# Design review: a nanobody against a bacterial dimethylsulfoniopropionate lyase family protein

Target sequence: MKKDIKYSVEVKDGYAFKGVGGLVIRTIHPEVNGSDQLGMGVVYMYPGEELPPHSHFNEEAYFILSGEGYMTVDDEEIELKKNLSVYMPAESVHYTKNTGNEPLIFICALSPAPIAK

Starting nanobody (VHH): QVKLQESGGGLVQPGGSLRLSCASSVPLSDFFVVGWYRQAPGKQRELVAGITIEGFIRYADSVKGRFTISRDDAKNTVFLQMNSLTTEDTAVYYCNASNTYEFYTERYWGQGTQVTVSS

Here is the predicted structure of the unmutated complex.
Amino acid sequence: MKKDIKYSVEVKDGYAFKGVGGLVIRTIHPEVNGSDQLGMGVVYMYPGEELPPHSHFNEEAYFILSGEGYMTVDDEEIELKKNLSVYMPAESVHYTKNTGNEPLIFICALSPAPIAK
Amino acid sequence: QVKLQESGGGLVQPGGSLRLSCASSVPLSDFFVVGWYRQAPGKQRELVAGITIEGFIRYADSVKGRFTISRDDAKNTVFLQMNSLTTEDTAVYYCNASNTYEFYTERYWGQGTQVTVSS
């Protein structure tokens, strides 16, 4: 039997919530569009906001849509800029901060998808 | 209150085998992923193996082909079968259960069980 799948989701129709470090809008997730293992959303980090260091089983990637920021992935320091991709292997310790005066906006993708709330 | 209890550690000769068990006080389905980490003296804790509720499995490169993780949801228990052990496998092995969110991870740890590989 086929599962009901939404093949496209506009950001305005995603599942939005305010987390530590910014606004998250899930668009691809088992409980949003019916995906299996893939999670993806858009994150809006406002000036001065940050995501504290953390690690998890999932591997993760960011793609920077706009703004300026700073990350560490384990011992690697990374300046964030438009069109940059960042990869976080499973269990890497990573930290992110908006260092600019505009929102830092990026795609966040995880596999497997994060737990539903 | 989530409680994880490991058992099955001990002293074994190189080339030997051990089977670790981790009993959970709650259903394993309450967690996104359950698994095993280890910490040797003077080293950082590292992932050994993890298994998600959907059955996705990840192993550390150093144990692939030698260790097998499994879960028995009816008994709320996670297992680690360790074969072809070497002295490099000597460590405290910790059971872990976790739930990953976009911005943080909830983790629950057991107290650990010592595995010592020595001739």

## The site

The site on this lyase family protein centers on its Ser55–Asn58 loop. Target Phe57 is surrounded by binder Val33, Leu47, Thr52, Phe56 and Arg58, while nearby target Glu91 pairs with binder Tyr37 and Arg107. The target's Pro112–Lys117 stretch meets CDR1 and the first part of CDR3. Further along CDR3, Glu102 forms a salt bridge with target Arg26, and Phe103 rests in a largely nonpolar target patch that includes Gly19, Val20, Val24 and Leu51.

Numbering is sequential along each chain and follows no antibody scheme. All structures and outcomes here come from comparing computed complexes, and none is measured. Each variant is built on the template, meaning the best design so far, which changes only when a variant beats it.

## CDR3 and its neighbors

Against the starting template, the N99S/R107Y variant loses heavily on predicted affinity. Binder Asn99 lies against target Ile115, and binder Arg107 hydrogen-bonds to target Ser55 and forms a salt bridge with Glu91. Serine is shorter and tyrosine lacks the charge, but the variant has no reliable modeled placement, so the cause is uncertain.

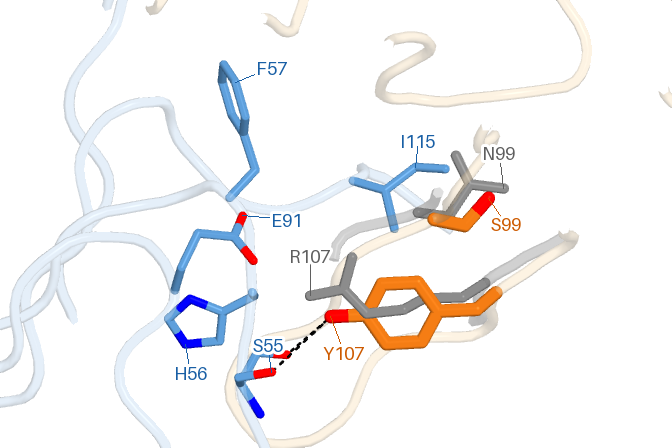
R107Y and N99S near target Ser55, Glu91 and Ile115, with old side chains in gray, new ones in orange and target residues in blue. These views use one predicted model apiece and draw its polar contacts as dashes; the text follows the consensus of the predictions, so the two can differ.

The modeling suggests that E54H/N99W greatly loosens binding. Binder Glu54 only grazes target Gln37, so crowding by tryptophan where Asn99 meets target Ile115 is a plausible explanation. No trustworthy complex emerges to confirm it.

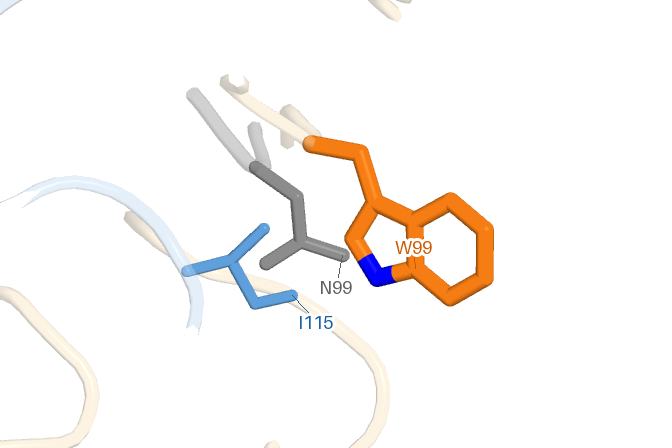
N99W beside target Ile115.

As a result of R58N/F103S, predicted affinity falls sharply, and the binder's position becomes uncertain. Asparagine probably lacks the reach that lets Arg58 bond to the backbone of target Phe57. Serine removes the ring covering target Val20, Val24, Val43 and Leu51. Either loss could account for the result.

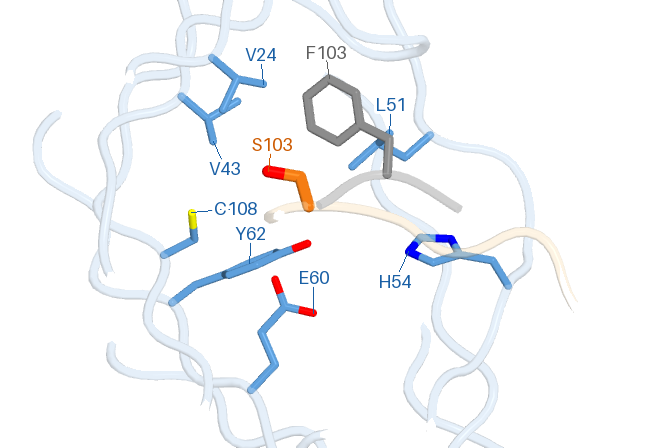
F103S with target Val24, Val43 and Leu51.

Versus the template, the F32W/Y104A variant is predicted to be about as good a binder, and it is not kept. Binder Trp32 extends beyond target Pro112 to Phe57, Asn58 and Ile115, but binder Thr100 loses its hold on Asn58, perhaps offsetting the gain. Binder position 104 hardly reaches target His54 as either tyrosine or alanine.

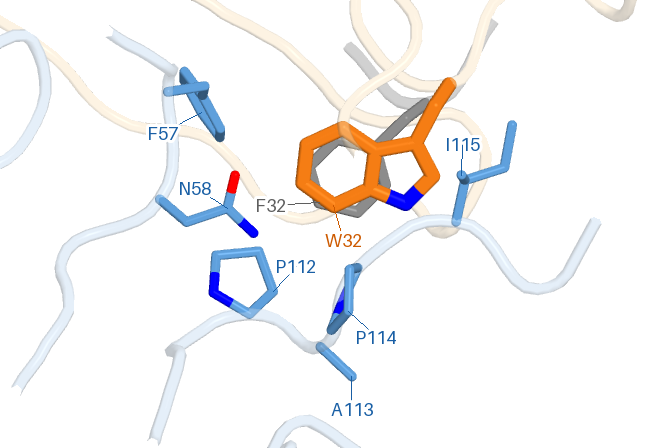
F32W among target Phe57, Asn58, Pro112 and Ile115.

## Around target Phe57

With T52D/Y101E present, the binder's hold is expected to loosen severely. Binder Thr52 sits against target Phe57, and binder Tyr101 against target Ile115 and Lys117. Carboxylates would be costly to bury against the nonpolar parts of these surfaces, though no dependable structure shows where they end up.

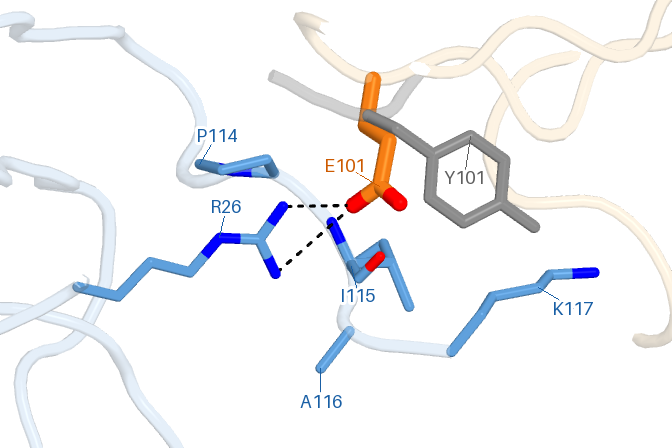
Y101E near target Arg26, Ile115 and Lys117.

The T52I/R107N variant loses to the template by a wide margin on computed affinity and finds no convincing binding position. Isoleucine replaces a hydroxyl with extra bulk beside target Phe57, while asparagine cannot keep the salt bridge to target Glu91. Their effects cannot be separated.

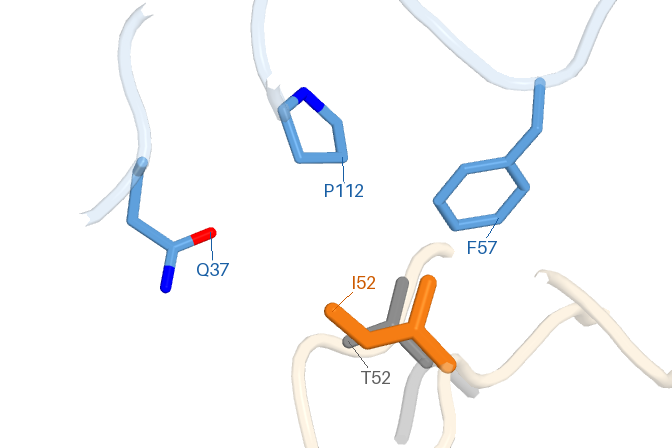
T52I with target Gln37, Phe57 and Pro112.

Modeling indicates that T52W/N99Y/E102I makes binding much looser, leaving the complex poorly defined. Large rings replace small side chains facing target Phe57 and Ile115, and isoleucine removes the polar partner of target Arg26. Crowding is a reasonable guess.

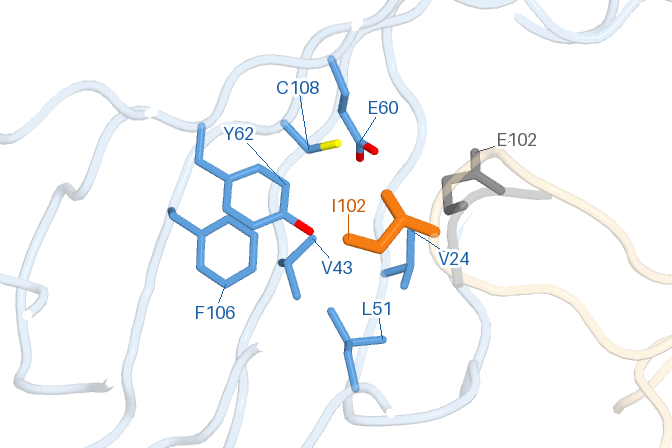
E102I with target Val24, Val43 and Leu51.

As a result of T52Y alone, predicted affinity drops steeply. The new contacts cannot be read reliably, but this variant isolates the position. Binder Thr52 is part of the cluster around target Phe57, which probably has no room for another ring. The earlier aspartate, isoleucine and tryptophan variants are consistent with a preference for a small, uncharged side chain.

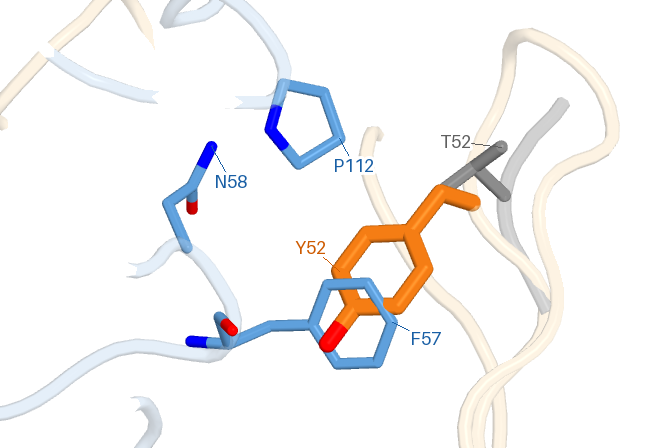
T52Y laid onto the earlier design's pose, beside target Phe57, Asn58 and Pro112.

The T100W/T105K variant is predicted to be a far weaker binder than the template, with no settled placement. Binder Thr100 fits against target His56 and hydrogen-bonds to Asn58, while binder Thr105 bonds to the backbone of target Ser55. Both replacements trade a short hydroxyl side chain for a much larger one, which likely disrupts these close polar contacts.

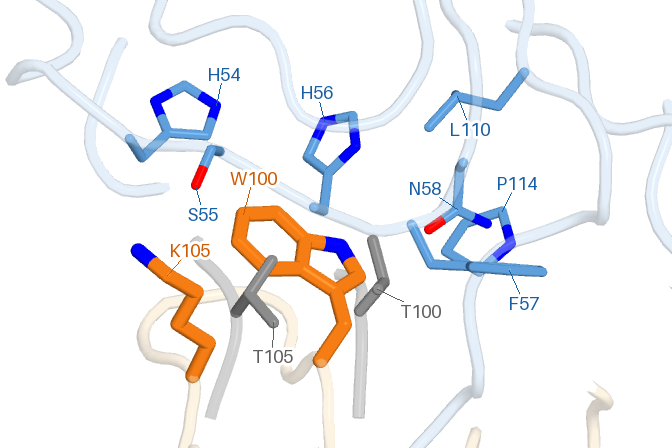
T100W and T105K along target Ser55, His56, Phe57 and Asn58.

## The target's Phe17–Arg26 region and Pro112–Lys117 stretch

With E54R/F103Y present, the binder's hold is expected to tighten. Where Glu54 makes little contact, binder Arg54 lies against target Pro30 and bonds through its backbone to Gln37, which binder Phe56 now touches too. Binder Tyr103 keeps target Gly19, Val20 and Leu51, exchanging Gly22, Val24 and Val43 for Gly21. Its hydroxyl may suit the exposed backbone of this glycine-rich loop. Neither replacement can be credited alone, and both enter the template.

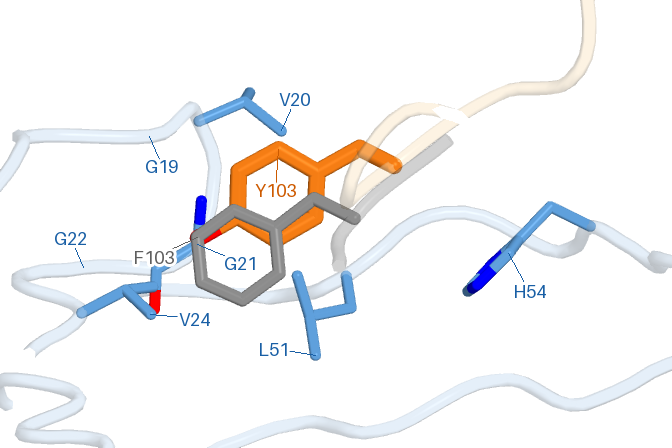
F103Y against target Gly19, Val20, Gly21 and Leu51.

Against this new template, the F32V/F56Y variant loses badly on predicted affinity. Binder Phe32 now spans target Asn58 and Pro112 through Ile115, whereas valine reaches only Ile115. Binder Tyr56 keeps target Phe57 but gives up Gln37 and Pro112. The lost packing apparently outweighs gains that include a salt bridge from binder Arg54 to target Asp36.

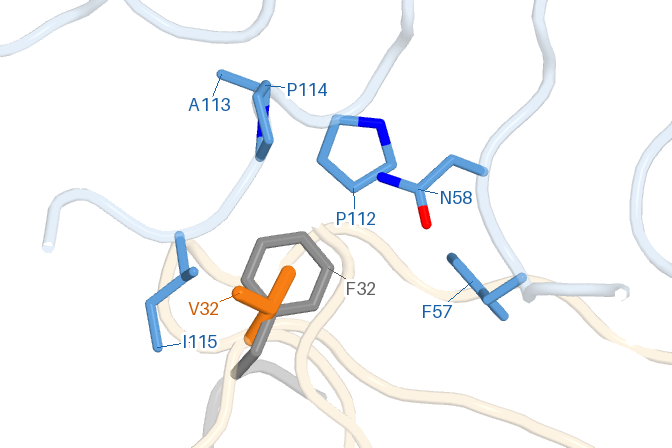
F32V facing target Asn58 and Pro112 through Ile115.

The modeled complex suggests that E102T tightens binding. In the current template, binder Glu102 touches target Phe17 and Val24 but no longer forms its salt bridge. Threonine keeps Phe17, hydrogen-bonds to target Arg26 and pairs backbone to backbone with Lys117. Binder Tyr103 also gains contact with target Phe17 and a bond to the Gly19 backbone. The shorter side chain seems to let CDR3 settle more closely, and it is carried forward.

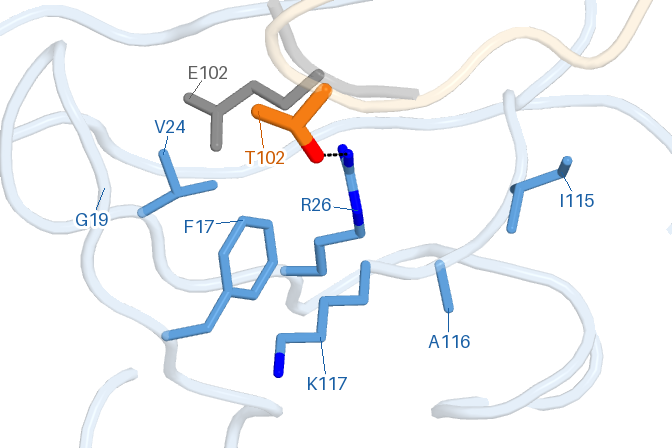
E102T with target Phe17, Arg26 and Lys117.

As a result of F32Y/S98A/T100H, predicted affinity increases. Binder Tyr32 retains packing against target Pro114 and Ile115 and adds hydrogen bonds to Asn58 and the Ala113 backbone. Binder His100 gives up threonine's bonds to target Asn58 and Ile115, but stays against His56 and bonds to the Phe57 backbone. Tyrosine may thus take over as Asn58's partner. Binder position 98 makes no consistent contact before or after. All three replacements join the template, despite losses that include the salt bridge from binder Arg107 to target Glu91.

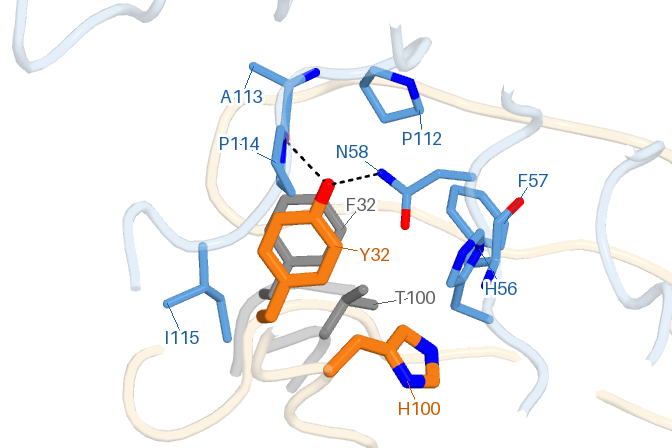
F32Y and T100H with target His56, Phe57, Asn58 and Ala113.

Versus the updated template, the Y101S/T102R variant is predicted to be much the weaker binder. Serine loses the ring's contact with target Ile115. Binder Arg102 keeps neither of threonine's partners, target Phe17 and Arg26, possibly because the two arginines repel. Bonds to target Gln37 and Ser55 also disappear elsewhere.

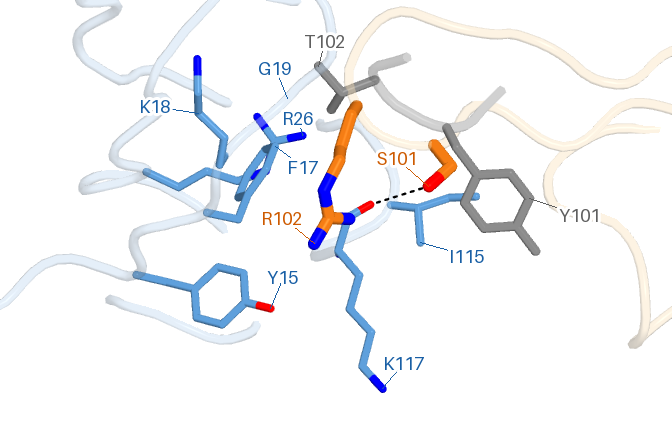
T102R and Y101S near target Phe17, Arg26, Ile115 and Lys117.

## CDR2 and the surrounding contacts

With R54T/F56Y/Y101F present, the binder's modeled hold loosens greatly. Binder Arg54 engages target Pro30, Gln37 and the Ala113 backbone, while threonine merely brushes Gln37. Binder Tyr56 and Phe101 keep their predecessors' partners. Losing arginine's reach is the visible explanation, although the aromatic replacements may contribute.

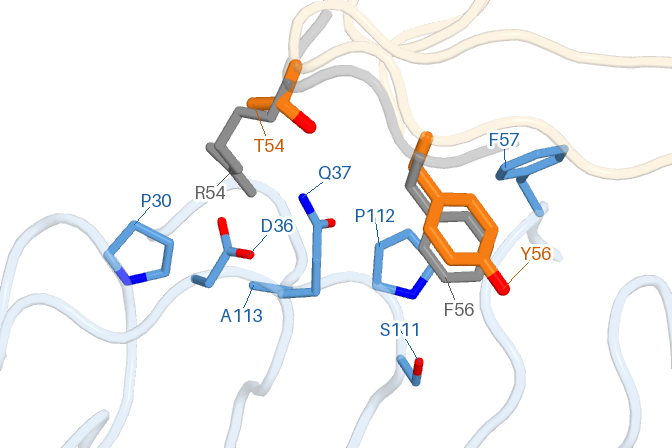
F56Y and R54T with target Pro30, Gln37, Phe57 and Ala113.

Against the template, the R58Y/T102Y variant falls far behind on predicted affinity. Binder Tyr58 still touches target Phe57 but lacks arginine's bonds to the Phe57 and Ser111 backbones. Binder Tyr102 reaches target Val24, Val43 and Leu51 at the expense of the Arg26 bond, and binder His100 loses its bond to Phe57. Extra nonpolar contact does not appear to repay these polar losses.

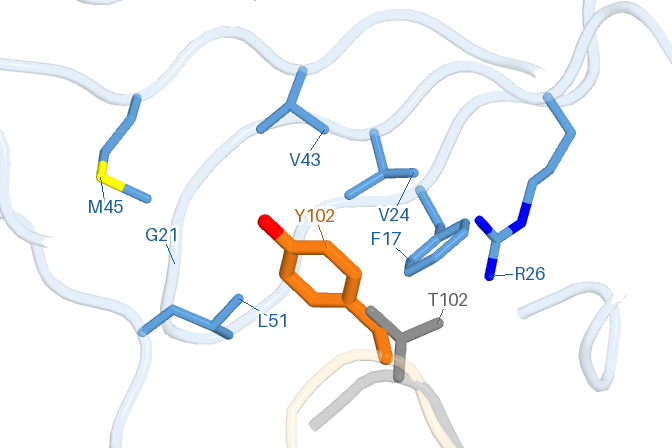
T102Y among target Phe17, Val24, Arg26, Val43 and Leu51.

The modeled complex suggests that R107T leaves binding essentially unchanged, so the template keeps arginine. Threonine drops the hydrogen bonds to target Ser55 and finds no lasting substitute, which implies that those bonds add little here. This may not apply to the starting design, where Arg107 also pairs with target Glu91.

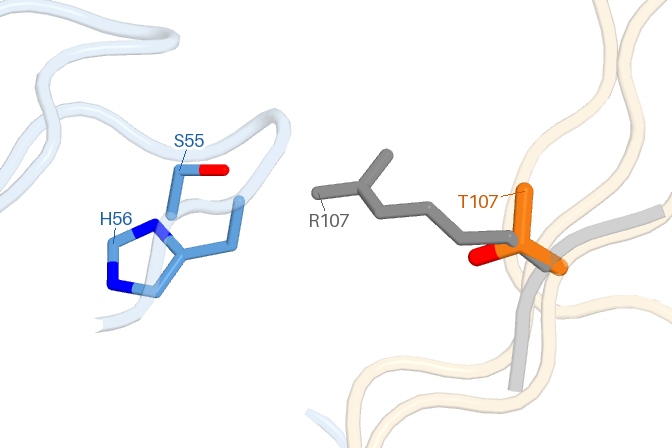
R107T beside target Ser55 and His56.

As a result of Y32P/R54H, computed affinity decreases sharply, and no credible complex remains. Proline removes the ring and hydroxyl facing target Asn58 and Ala113 through Ile115, and it may distort CDR1. Histidine probably cannot match arginine's span across target Pro30 and Ala113.

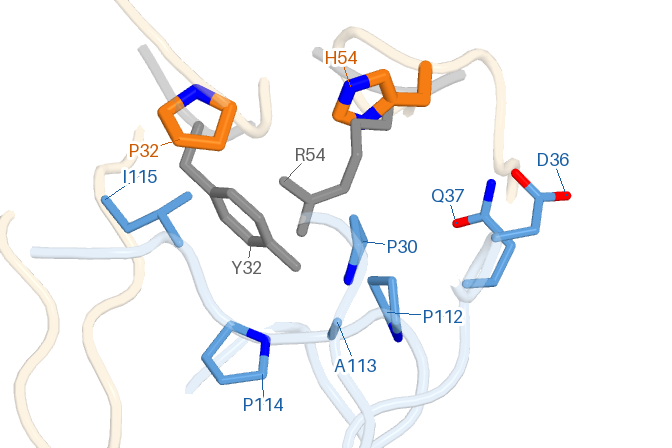
Y32P and R54H near target Pro30, Gln37, Ala113 and Ile115.

Versus the template, the Y32F/F56Y/Y103K variant is expected to bind far more weakly. Binder Phe32 keeps its packing but loses the bonds to target Asn58 and Ala113. Binder Lys103 retains only target Val20 from the broad patch that tyrosine covers, and binder Tyr56 changes no partners. The losses at binder positions 32 and 103 are the likeliest causes, though neither is isolated.

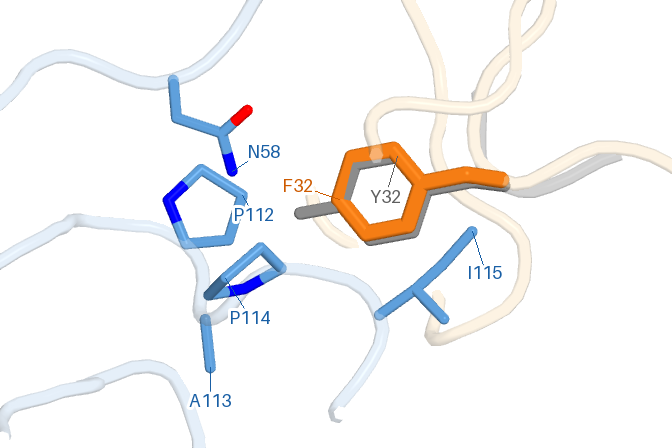
Y32F with target Asn58, Ala113, Pro114 and Ile115.

## What the target wants

The best design overall carries F32Y/E54R/S98A/T100H/E102T/F103Y. It is predicted to bind far better than the starting nanobody, and its interface is modeled with confidence.

Final sequence: QVKLQESGGGLVQPGGSLRLSCASSVPLSDFYVVGWYRQAPGKQRELVAGITIRGFIRYADSVKGRFTISRDDAKNTVFLQMNSLTTEDTAVYYCNAANHYTYYTERYWGQGTQVTVSS

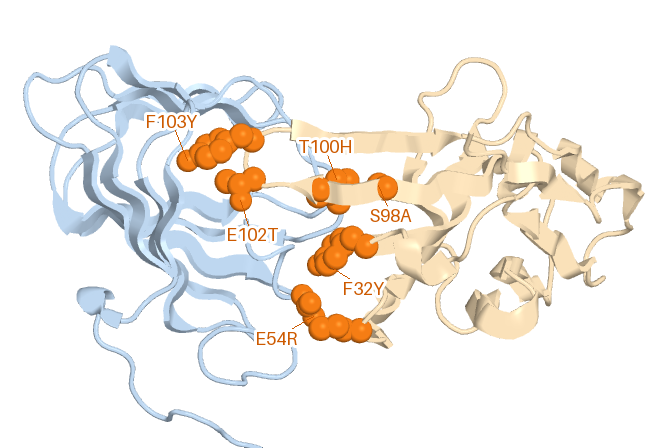
The whole final complex, with the target in pale blue, the binder in pale orange and side chains that differ from the start as orange spheres.

The predictions favor a snug enclosure of target Phe57, with small Thr52, long, hydrogen-bonding Arg58 and Phe56 on the binder side, joined by His100. Binder Val33, Tyr37 and Leu47 also contact this area but are untested. On the flanks, the favored residues are tyrosines at binder positions 32 and 103, which combine packing with bonds to the target backbone, and arginine at 54. An aromatic ring at binder position 101 maintains contact with target Ile115. Compact, polar Thr102, facing target Arg26, is the only gain traced to a single replacement. Binder position 104 looks tolerant, as does 107 in the final design.

The clearest thing to avoid is bulk at binder position 52. Combined replacements give less direct evidence, but the predictions also disfavor variants that remove the rings at binder positions 32, 101 or 103, replace Asn99 or Arg58, shorten Arg54, or put arginine or tyrosine at 102. Every variant containing F56Y also fares poorly, even when that residue's contacts stay the same.